# A nanobody against ribosomal protein bS6

The surface covered by this nanobody consisted mainly of β-strands, with a helix alongside, and mixed aromatic side chains with charged ones. It belonged to bS6, a protein of the small ribosomal subunit from Aquificota.

Target sequence: MRYYELVFVLKPTLTEEEISSKVESVQSLITSNGGEIYNFEKWGRKELAYPIQNFNSGYYFIINFKTENYELPSKLEYNLRLDEDVIRFLAFKTKPPKKEEVKEETSAEKVEAAE

Starting nanobody sequence: QVQLQESGGGLVQPGGSLRLSCAASGSTSRISVMGWYRQDPGKGRELVALIGRYGTTMYAGSVKGRFTISRDNAKNTVYLEMSSLKPEDTAVYYCNANVQISSYGNEDFWGQGTQVTVSS

Structure prediction before any mutation:
């Protein structure tokens, strides 16, 4: 079992319906190929550090998934590279979610909470 | 509605450290990402750091390796540990929470800002 994170960015010119359809397509690609999504985050429109395809911003999404299909990240990146509406993406291996994040409020743990 | 309260700003010498805190209150269940931006007078707000629900982070290149963002989901509080501070880090620092209001509609909420001044 391996854990992965996908960060992907959609064109800022997409309508809400186009965004929803694209996100569902990406999620389905993961789940249909043996991935289990355990976190999905919509970060909204964020400025890019540098322009991509003449865009200065994009809609940012985070998907955390786990899988035993170790070719899934490569298949995911291959499909995203061909998608005109995806202006940036990165999939990378991550650590499993921490089971013992019981309280992050302790001062000692907060000193070491930096990623 | 989400309300954000920053604390921890101040004056430090170059090379010094500060810890900023931001507590969210109100309708916090739909917060997706929290973070920090900073602003010089007359300019737009610049991203400093963001953190997601599972601890995924994003840093501006100018602060990576010096600043650390963390999040306590039980308290709806985000922290920014700033070290090796430089005069160019001088700015008003704003806490940000991004809240989902529809399938892909989002609204940003901002704190009042806290001044960080780095000078000898």

Nothing was measured at the bench: all structures and effects on binding were computed. A script chose the mutations and applied each set to the current lead, the best design up to that point. Residues are numbered sequentially along each chain, without an antibody numbering scheme.

## The binder's loops and the target's strands

The first variant carried L50G/Y104Q, in CDR2 and CDR3. The starting binder could not be placed reliably on the target, so its Leu50 and Tyr104 had no assignable partners. After these mutations, the predicted affinity was lower. The variant's placement was also uncertain, leaving no contacts to explain the result, and the starting design remained the lead.

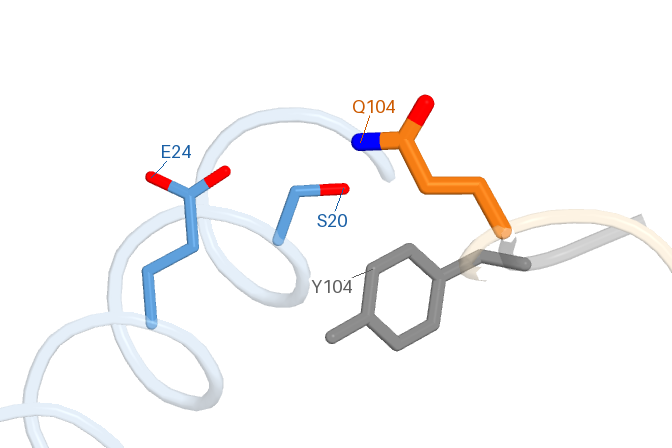
Y104Q is shown near target Ser20 and Glu24, with the old binder laid onto the new pose, the old side chain gray, the new one orange and target residues blue. Each close-up shows one of several predicted models, with close polar atoms joined by dashes; some don't hold up in repeat predictions, and the text doesn't count them.

N98M replaced CDR3 Asn98, whose partners were likewise unknown. The binder carrying it outperformed the current lead in predicted binding. Met98 lay against target Trp43 in a pose that could now be interpreted, suggesting that a flexible, nonpolar side chain suited the indole ring better than a short amide. The mutation was kept.

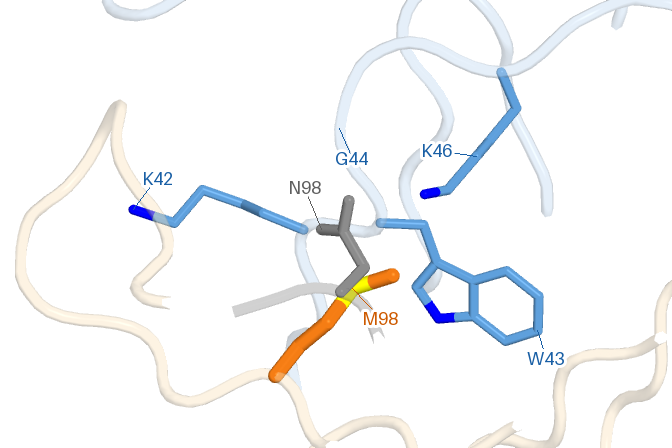
N98M is shown with target Lys42, Trp43, Gly44 and Lys46.

V33P/S102D altered CDR1 Val33, which rested on target Trp43, and CDR3 Ser102, whose backbone hydrogen-bonded to target Lys42. The change helped modelled binding. Both contacts survived as the pose shifted, while binder Ser32 gained a hydrogen bond to target Glu41 and binder Tyr104 left target Glu16. Proline may have stiffened its loop, or aspartate may have complemented the nearby lysine. Their effects were not separated, and both were carried forward.

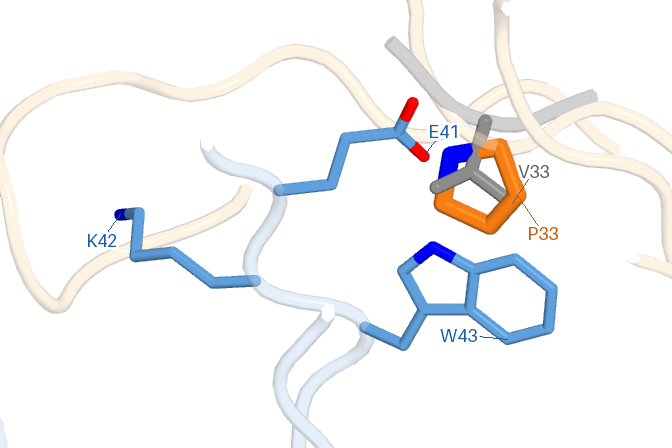
V33P is shown with target Glu41, Lys42 and Trp43.

Before M58F/D102E, CDR2 Met58 touched target Trp43, Lys46 and Tyr60, and the backbone of binder Asp102 bonded to target Lys42. In a word, the prediction was worse. Phe58 kept the aromatic neighbours but lost Lys46, and Glu102 only grazed Lys42. Either a rigid ring fitting less well or the missing hydrogen bond could have been responsible. The pair was dropped.

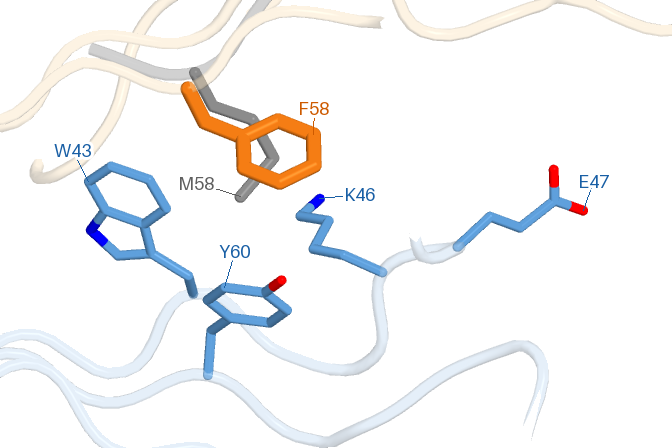
M58F is shown with target Trp43, Lys46, Glu47 and Tyr60.

## Along the strand from target Phe40 to Trp43

S32G/M98R replaced binder Ser32, which touched and hydrogen-bonded to target Glu41, and binder Met98, which lay on target Trp43. After these mutations, the computed affinity was higher, and the variant became the lead. Arg98 hydrogen-bonded to the backbone of target Lys42 and Trp43, while Gly32 only brushed target Glu41 and Lys103.

The pose also moved: binder Ser29 met target Glu104, binder Pro33 met target Glu41, and binder Arg53 bonded to the backbone of target Glu101. Arginine's long reach and hydrogen-bond donors plausibly suited the strand's carbonyls, and glycine may have made room for the shift.

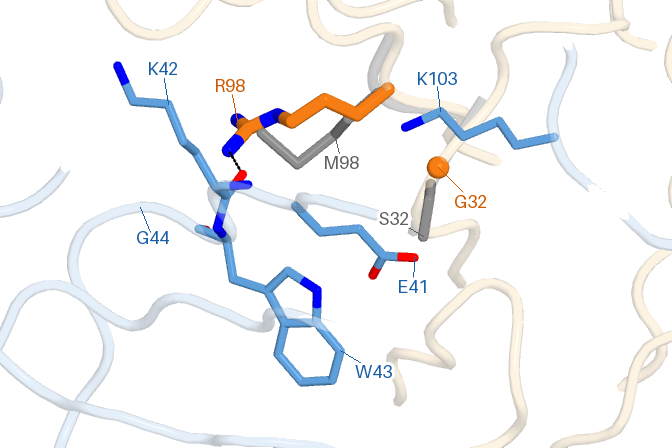
M98R and S32G are shown with target Glu41, Lys42, Trp43 and Lys103, the old binder laid onto the new pose.

G32R/L50H changed binder Gly32, in light contact with target Glu41 and Lys103, and binder Leu50, which sat against target Trp43. This variant fell far short of the current lead in predicted binding and was discarded. Yet Arg32 touched target Glu41, hydrogen-bonded to Asn39 and formed a salt bridge with Glu105. His50 still met Trp43, although binder Arg53 lost contact with target Lys103. Bulk at position 32 or polarity beside the indole may have cost more than the new bonds returned.

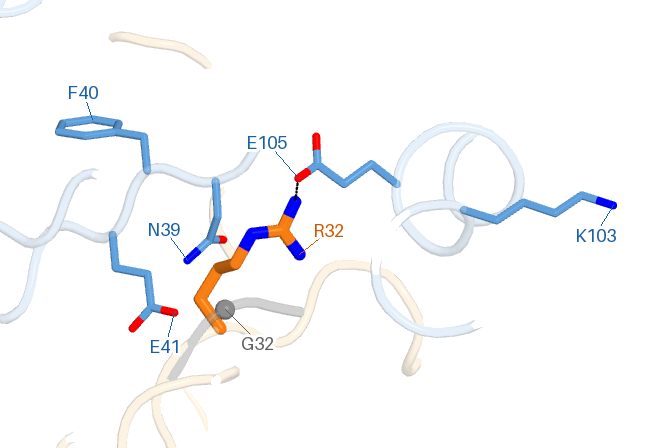
G32R is shown with target Asn39, Glu41, Lys103 and Glu105.

Q100Y replaced CDR3 Gln100, which leaned on target Phe40 and hydrogen-bonded to the backbone of target Lys42. The change badly hurt modelled binding and was not kept. Tyr100 retained the bond but lay against target Glu41 and Lys42 instead of Phe40. Binder Ser29 and Tyr104 also lost target Glu104 and Ser20, respectively. The ring was probably too large for the place glutamine had occupied.

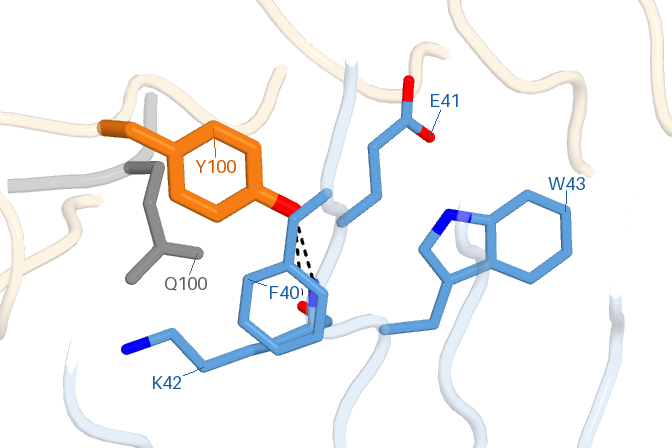
Q100Y is shown with target Phe40 through Trp43, the old binder laid onto the new pose.

## The strand and its flanking helices

R53K/S103I involved two loops. CDR2 Arg53 bonded through its backbone to target Glu41, hydrogen-bonded to the backbone of target Glu101 and touched target Lys103. CDR3 Ser103 scarcely reached target Phe40 and Lys42. The predicted outcome, in a word, was better, and both mutations were retained.

Lys53 kept only the Glu41 bond, and binder Ser29 lost target Glu104. Ile103, however, nestled between target Phe40 on the strand and Val23 and Glu24 on the helix. Covering that partly nonpolar patch was a likely source of the gain, though this pair alone could not establish it.

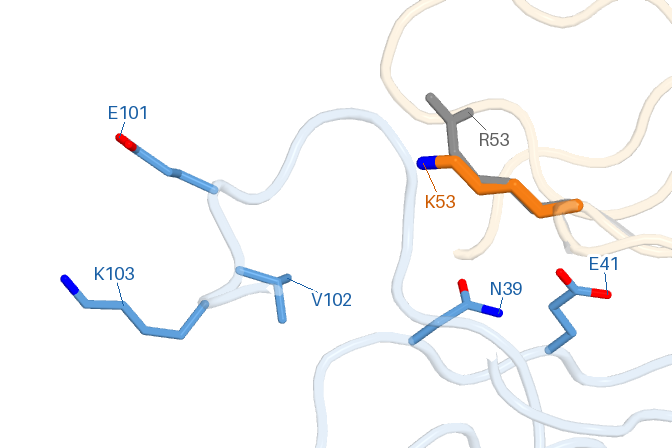
R53K is shown with target Asn39, Glu41, Glu101 and Lys103.

L50I/R98E altered binder Leu50, on target Trp43, and binder Arg98, bonded to the backbone of target Lys42 and Trp43. After these mutations, the expected affinity was far lower, so the lead stood. Ile50 still touched Trp43, but Glu98 made neither backbone bond. Binder Gln100 and Ile103 both lost target Phe40, and binder Tyr104 lost a hydrogen bond to target Glu24. A carboxylate cannot donate hydrogen bonds to carbonyls, which may have loosened CDR3, although Ile50 could also have contributed.

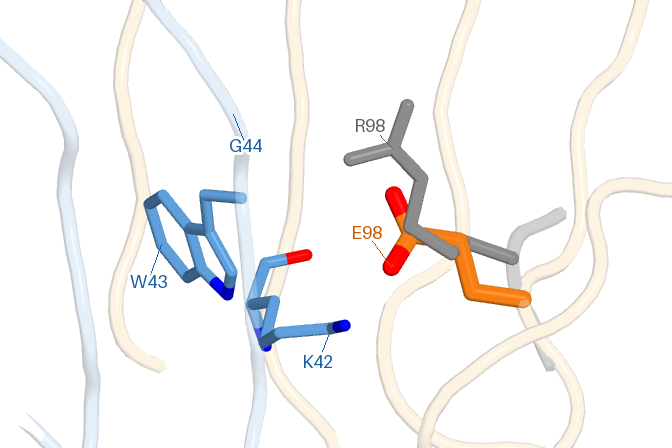
R98E is shown with target Lys42, Trp43 and Gly44.

## CDR1 and CDR2 around target Glu41

P33E/I51G replaced binder Pro33, which rested on target Glu41 and Trp43, and binder Ile51, which hardly touched Trp43. The resulting binder greatly underperformed the current lead in computed binding and was set aside. Glu33 kept only Trp43, and Gly51 remained marginal. Binder Thr56 gained target Ile62, but binder Tyr37 lost its hydrogen bond to target Lys46 and binder Gln100 left target Phe40. Repulsion from Glu41 was one possible cause, and weaker internal support for CDR2 was another.

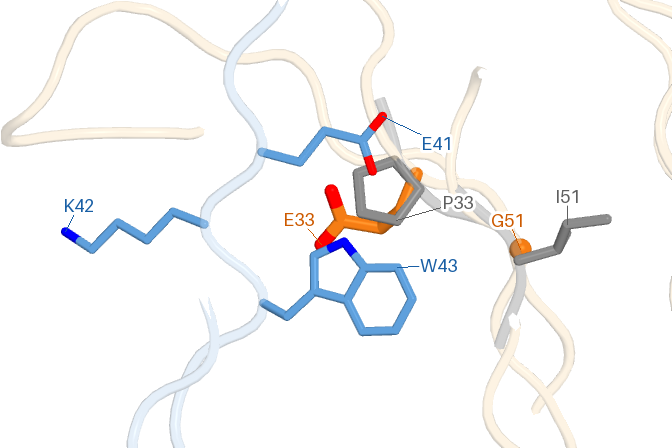
P33E and I51G are shown with target Glu41, Lys42 and Trp43.

K53N shortened binder Lys53, whose backbone hydrogen-bonded to target Glu41. The change severely hurt predicted binding and was rejected. Asn53 kept that bond, while binder Leu50 gained target Lys46 and binder Gln100 lost target Phe40. The contacts at position 53 did not explain so large a loss. A positive charge may have mattered near acidic target residues such as Glu41 and Glu101.

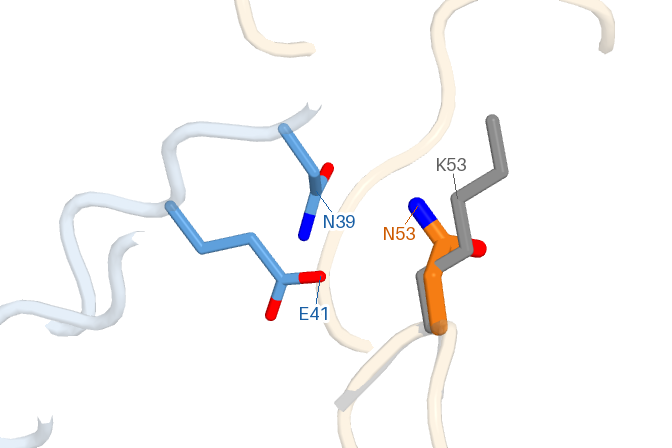
K53N is shown with target Asn39 and Glu41.

G32S restored serine where binder Gly32 just brushed target Glu41. In one word, the computed result was worse, and glycine stayed. Ser32 touched and hydrogen-bonded to Glu41, but binder Pro33 lost its contact there. Binder Gln100 traded its packing against target Phe40 for a bond to that residue's backbone and contact with Glu41. This single mutation suggested that even a small side chain at position 32 disturbed its neighbours enough to outweigh added hydrogen bonds.

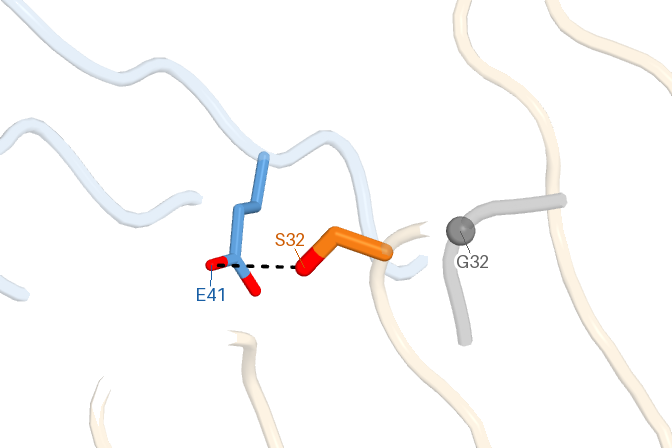
G32S is shown with target Glu41.

## CDR3 beside target Phe40 and Lys42

Q100T replaced binder Gln100, which at this stage touched target Phe40 and Lys42 and bonded to the latter's backbone. After this mutation, the predicted affinity was higher, and the variant became the lead. Thr100 preserved the Phe40 contact and the bond, and binder Asn106 gained its own hydrogen bond to the Lys42 backbone. Taken with the tyrosine result, this suggested that a compact side chain let CDR3 settle more closely against the strand.

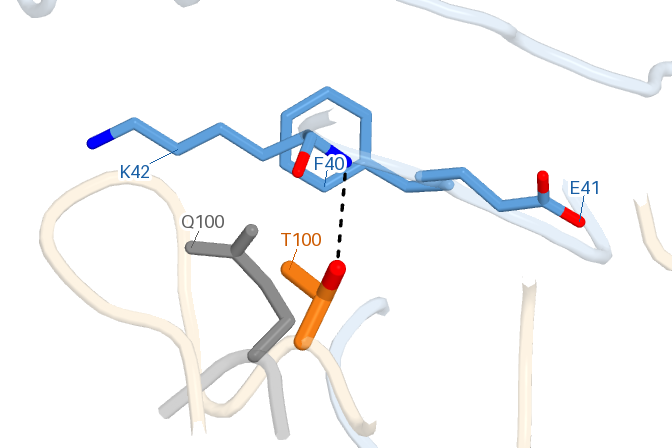
Q100T is shown with target Phe40, Glu41 and Lys42.

D102N removed the charge from binder Asp102, which now only skimmed target Phe40. This variant roughly matched the current lead in modelled binding and was not adopted. Asn102 made only glancing contact with target Phe40 and Lys42, so the negative charge apparently contributed little in this setting.

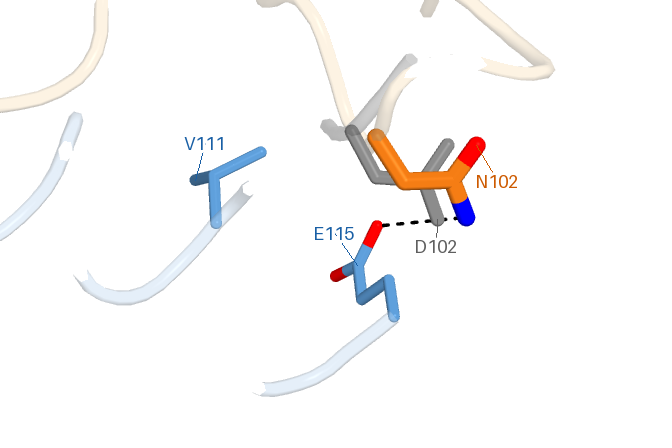
D102N is shown with target Val111 and Glu115.

## The flanks near target Glu101 and Tyr60

K53R returned arginine in place of binder Lys53, still bonded through its backbone to target Glu41. The change was about neutral for predicted binding, and lysine stayed. Arg53 kept that bond and regained both the bond to target Glu101's backbone and the contact with target Lys103. Binder Ser29 also formed a backbone-to-backbone hydrogen bond with target Glu104. These additions brought no evident benefit. Since either basic residue served, Ile103 probably accounted for the earlier gain from R53K/S103I.

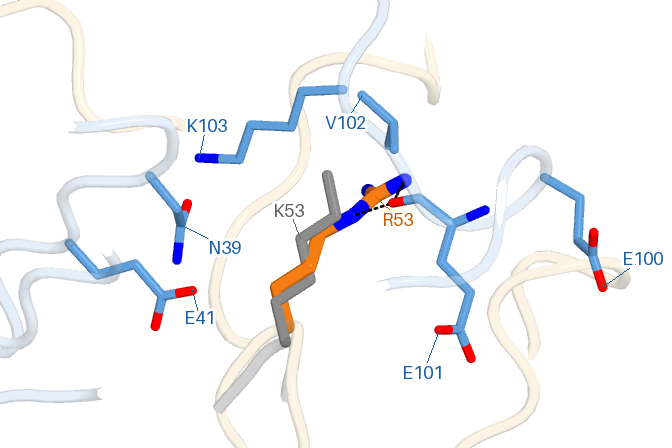
K53R is shown with target Asn39, Glu41, Glu101 and Lys103.

M58L/N106D changed binder Met58, against target Trp43, Lys46 and Tyr60, and binder Asn106, bonded to the backbone of target Lys42. In a word, the prediction was neutral, and the lead was unchanged. Leu58 kept methionine's partners, while Asp106 exchanged the backbone bond for a salt bridge with Lys42. As the pose shifted, binder Leu50 gained target Lys46 and the backbone of binder Tyr104 lost its bond to Lys42. Leucine seemed an adequate substitute, although opposing effects of the two mutations could have cancelled.

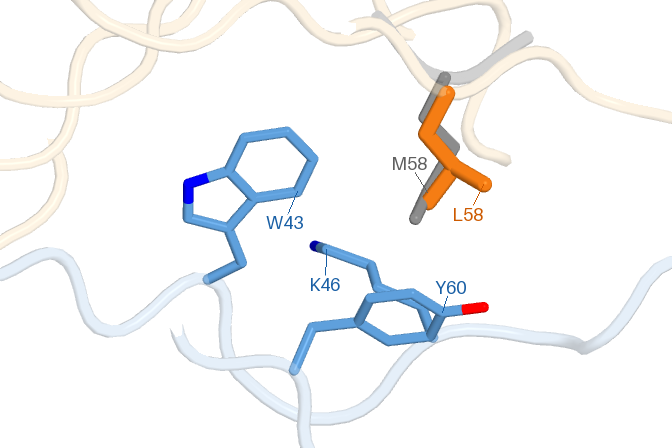
M58L is shown with target Trp43, Lys46 and Tyr60.

## The whole interface

The best design was the lead established by Q100T, differing from the start by S32G/V33P/R53K/N98R/Q100T/S102D/S103I. Its predicted binding was far better than the starting nanobody's, and its interface was modelled with confidence.

Final sequence: QVQLQESGGGLVQPGGSLRLSCAASGSTSRIGPMGWYRQDPGKGRELVALIGKYGTTMYAGSVKGRFTISRDNAKNTVYLEMSSLKPEDTAVYYCNARVTIDIYGNEDFWGQGTQVTVSS

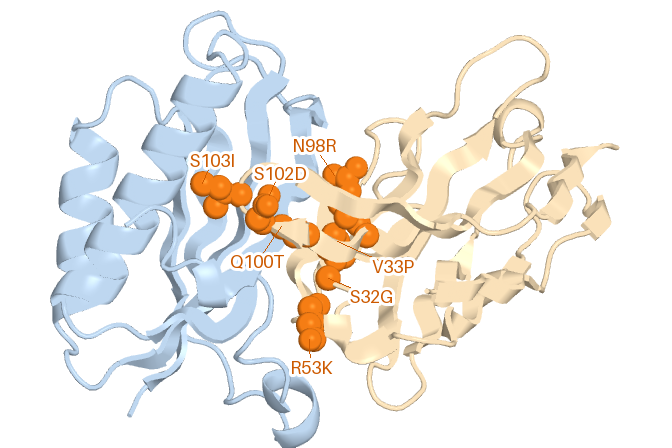
The final complex is shown with the target pale blue, the binder pale orange and side chains that differ from the start as orange spheres.

The predictions favored a binder that gripped the target strand from Phe40 to Trp43 by both backbone and side chains. In CDR3, this meant a long hydrogen-bond donor at position 98, a compact polar residue at 100 and a nonpolar side chain at 103 reaching between target Phe40 and the helix. Binder Asn106 added a bond to the target backbone.

Around target Trp43, the favored design placed Pro33, Leu50 and Met58, with leucine apparently tolerated at 58. Near target Glu41, the predictions preferred glycine at binder position 32 and lysine or arginine at 53. Binder Tyr37, Tyr54, Thr56 and Asn73 also made contacts but were never varied.

The predictions argued against a side chain at binder position 32, a short neutral amide at 53 and a large ring at 100. Less certainly, because they came paired with other mutations, acids at 33 or 98 and phenylalanine at 58 were also disfavored. Preserving the packing against target Phe40 appeared to matter more than collecting extra polar contacts at the rim.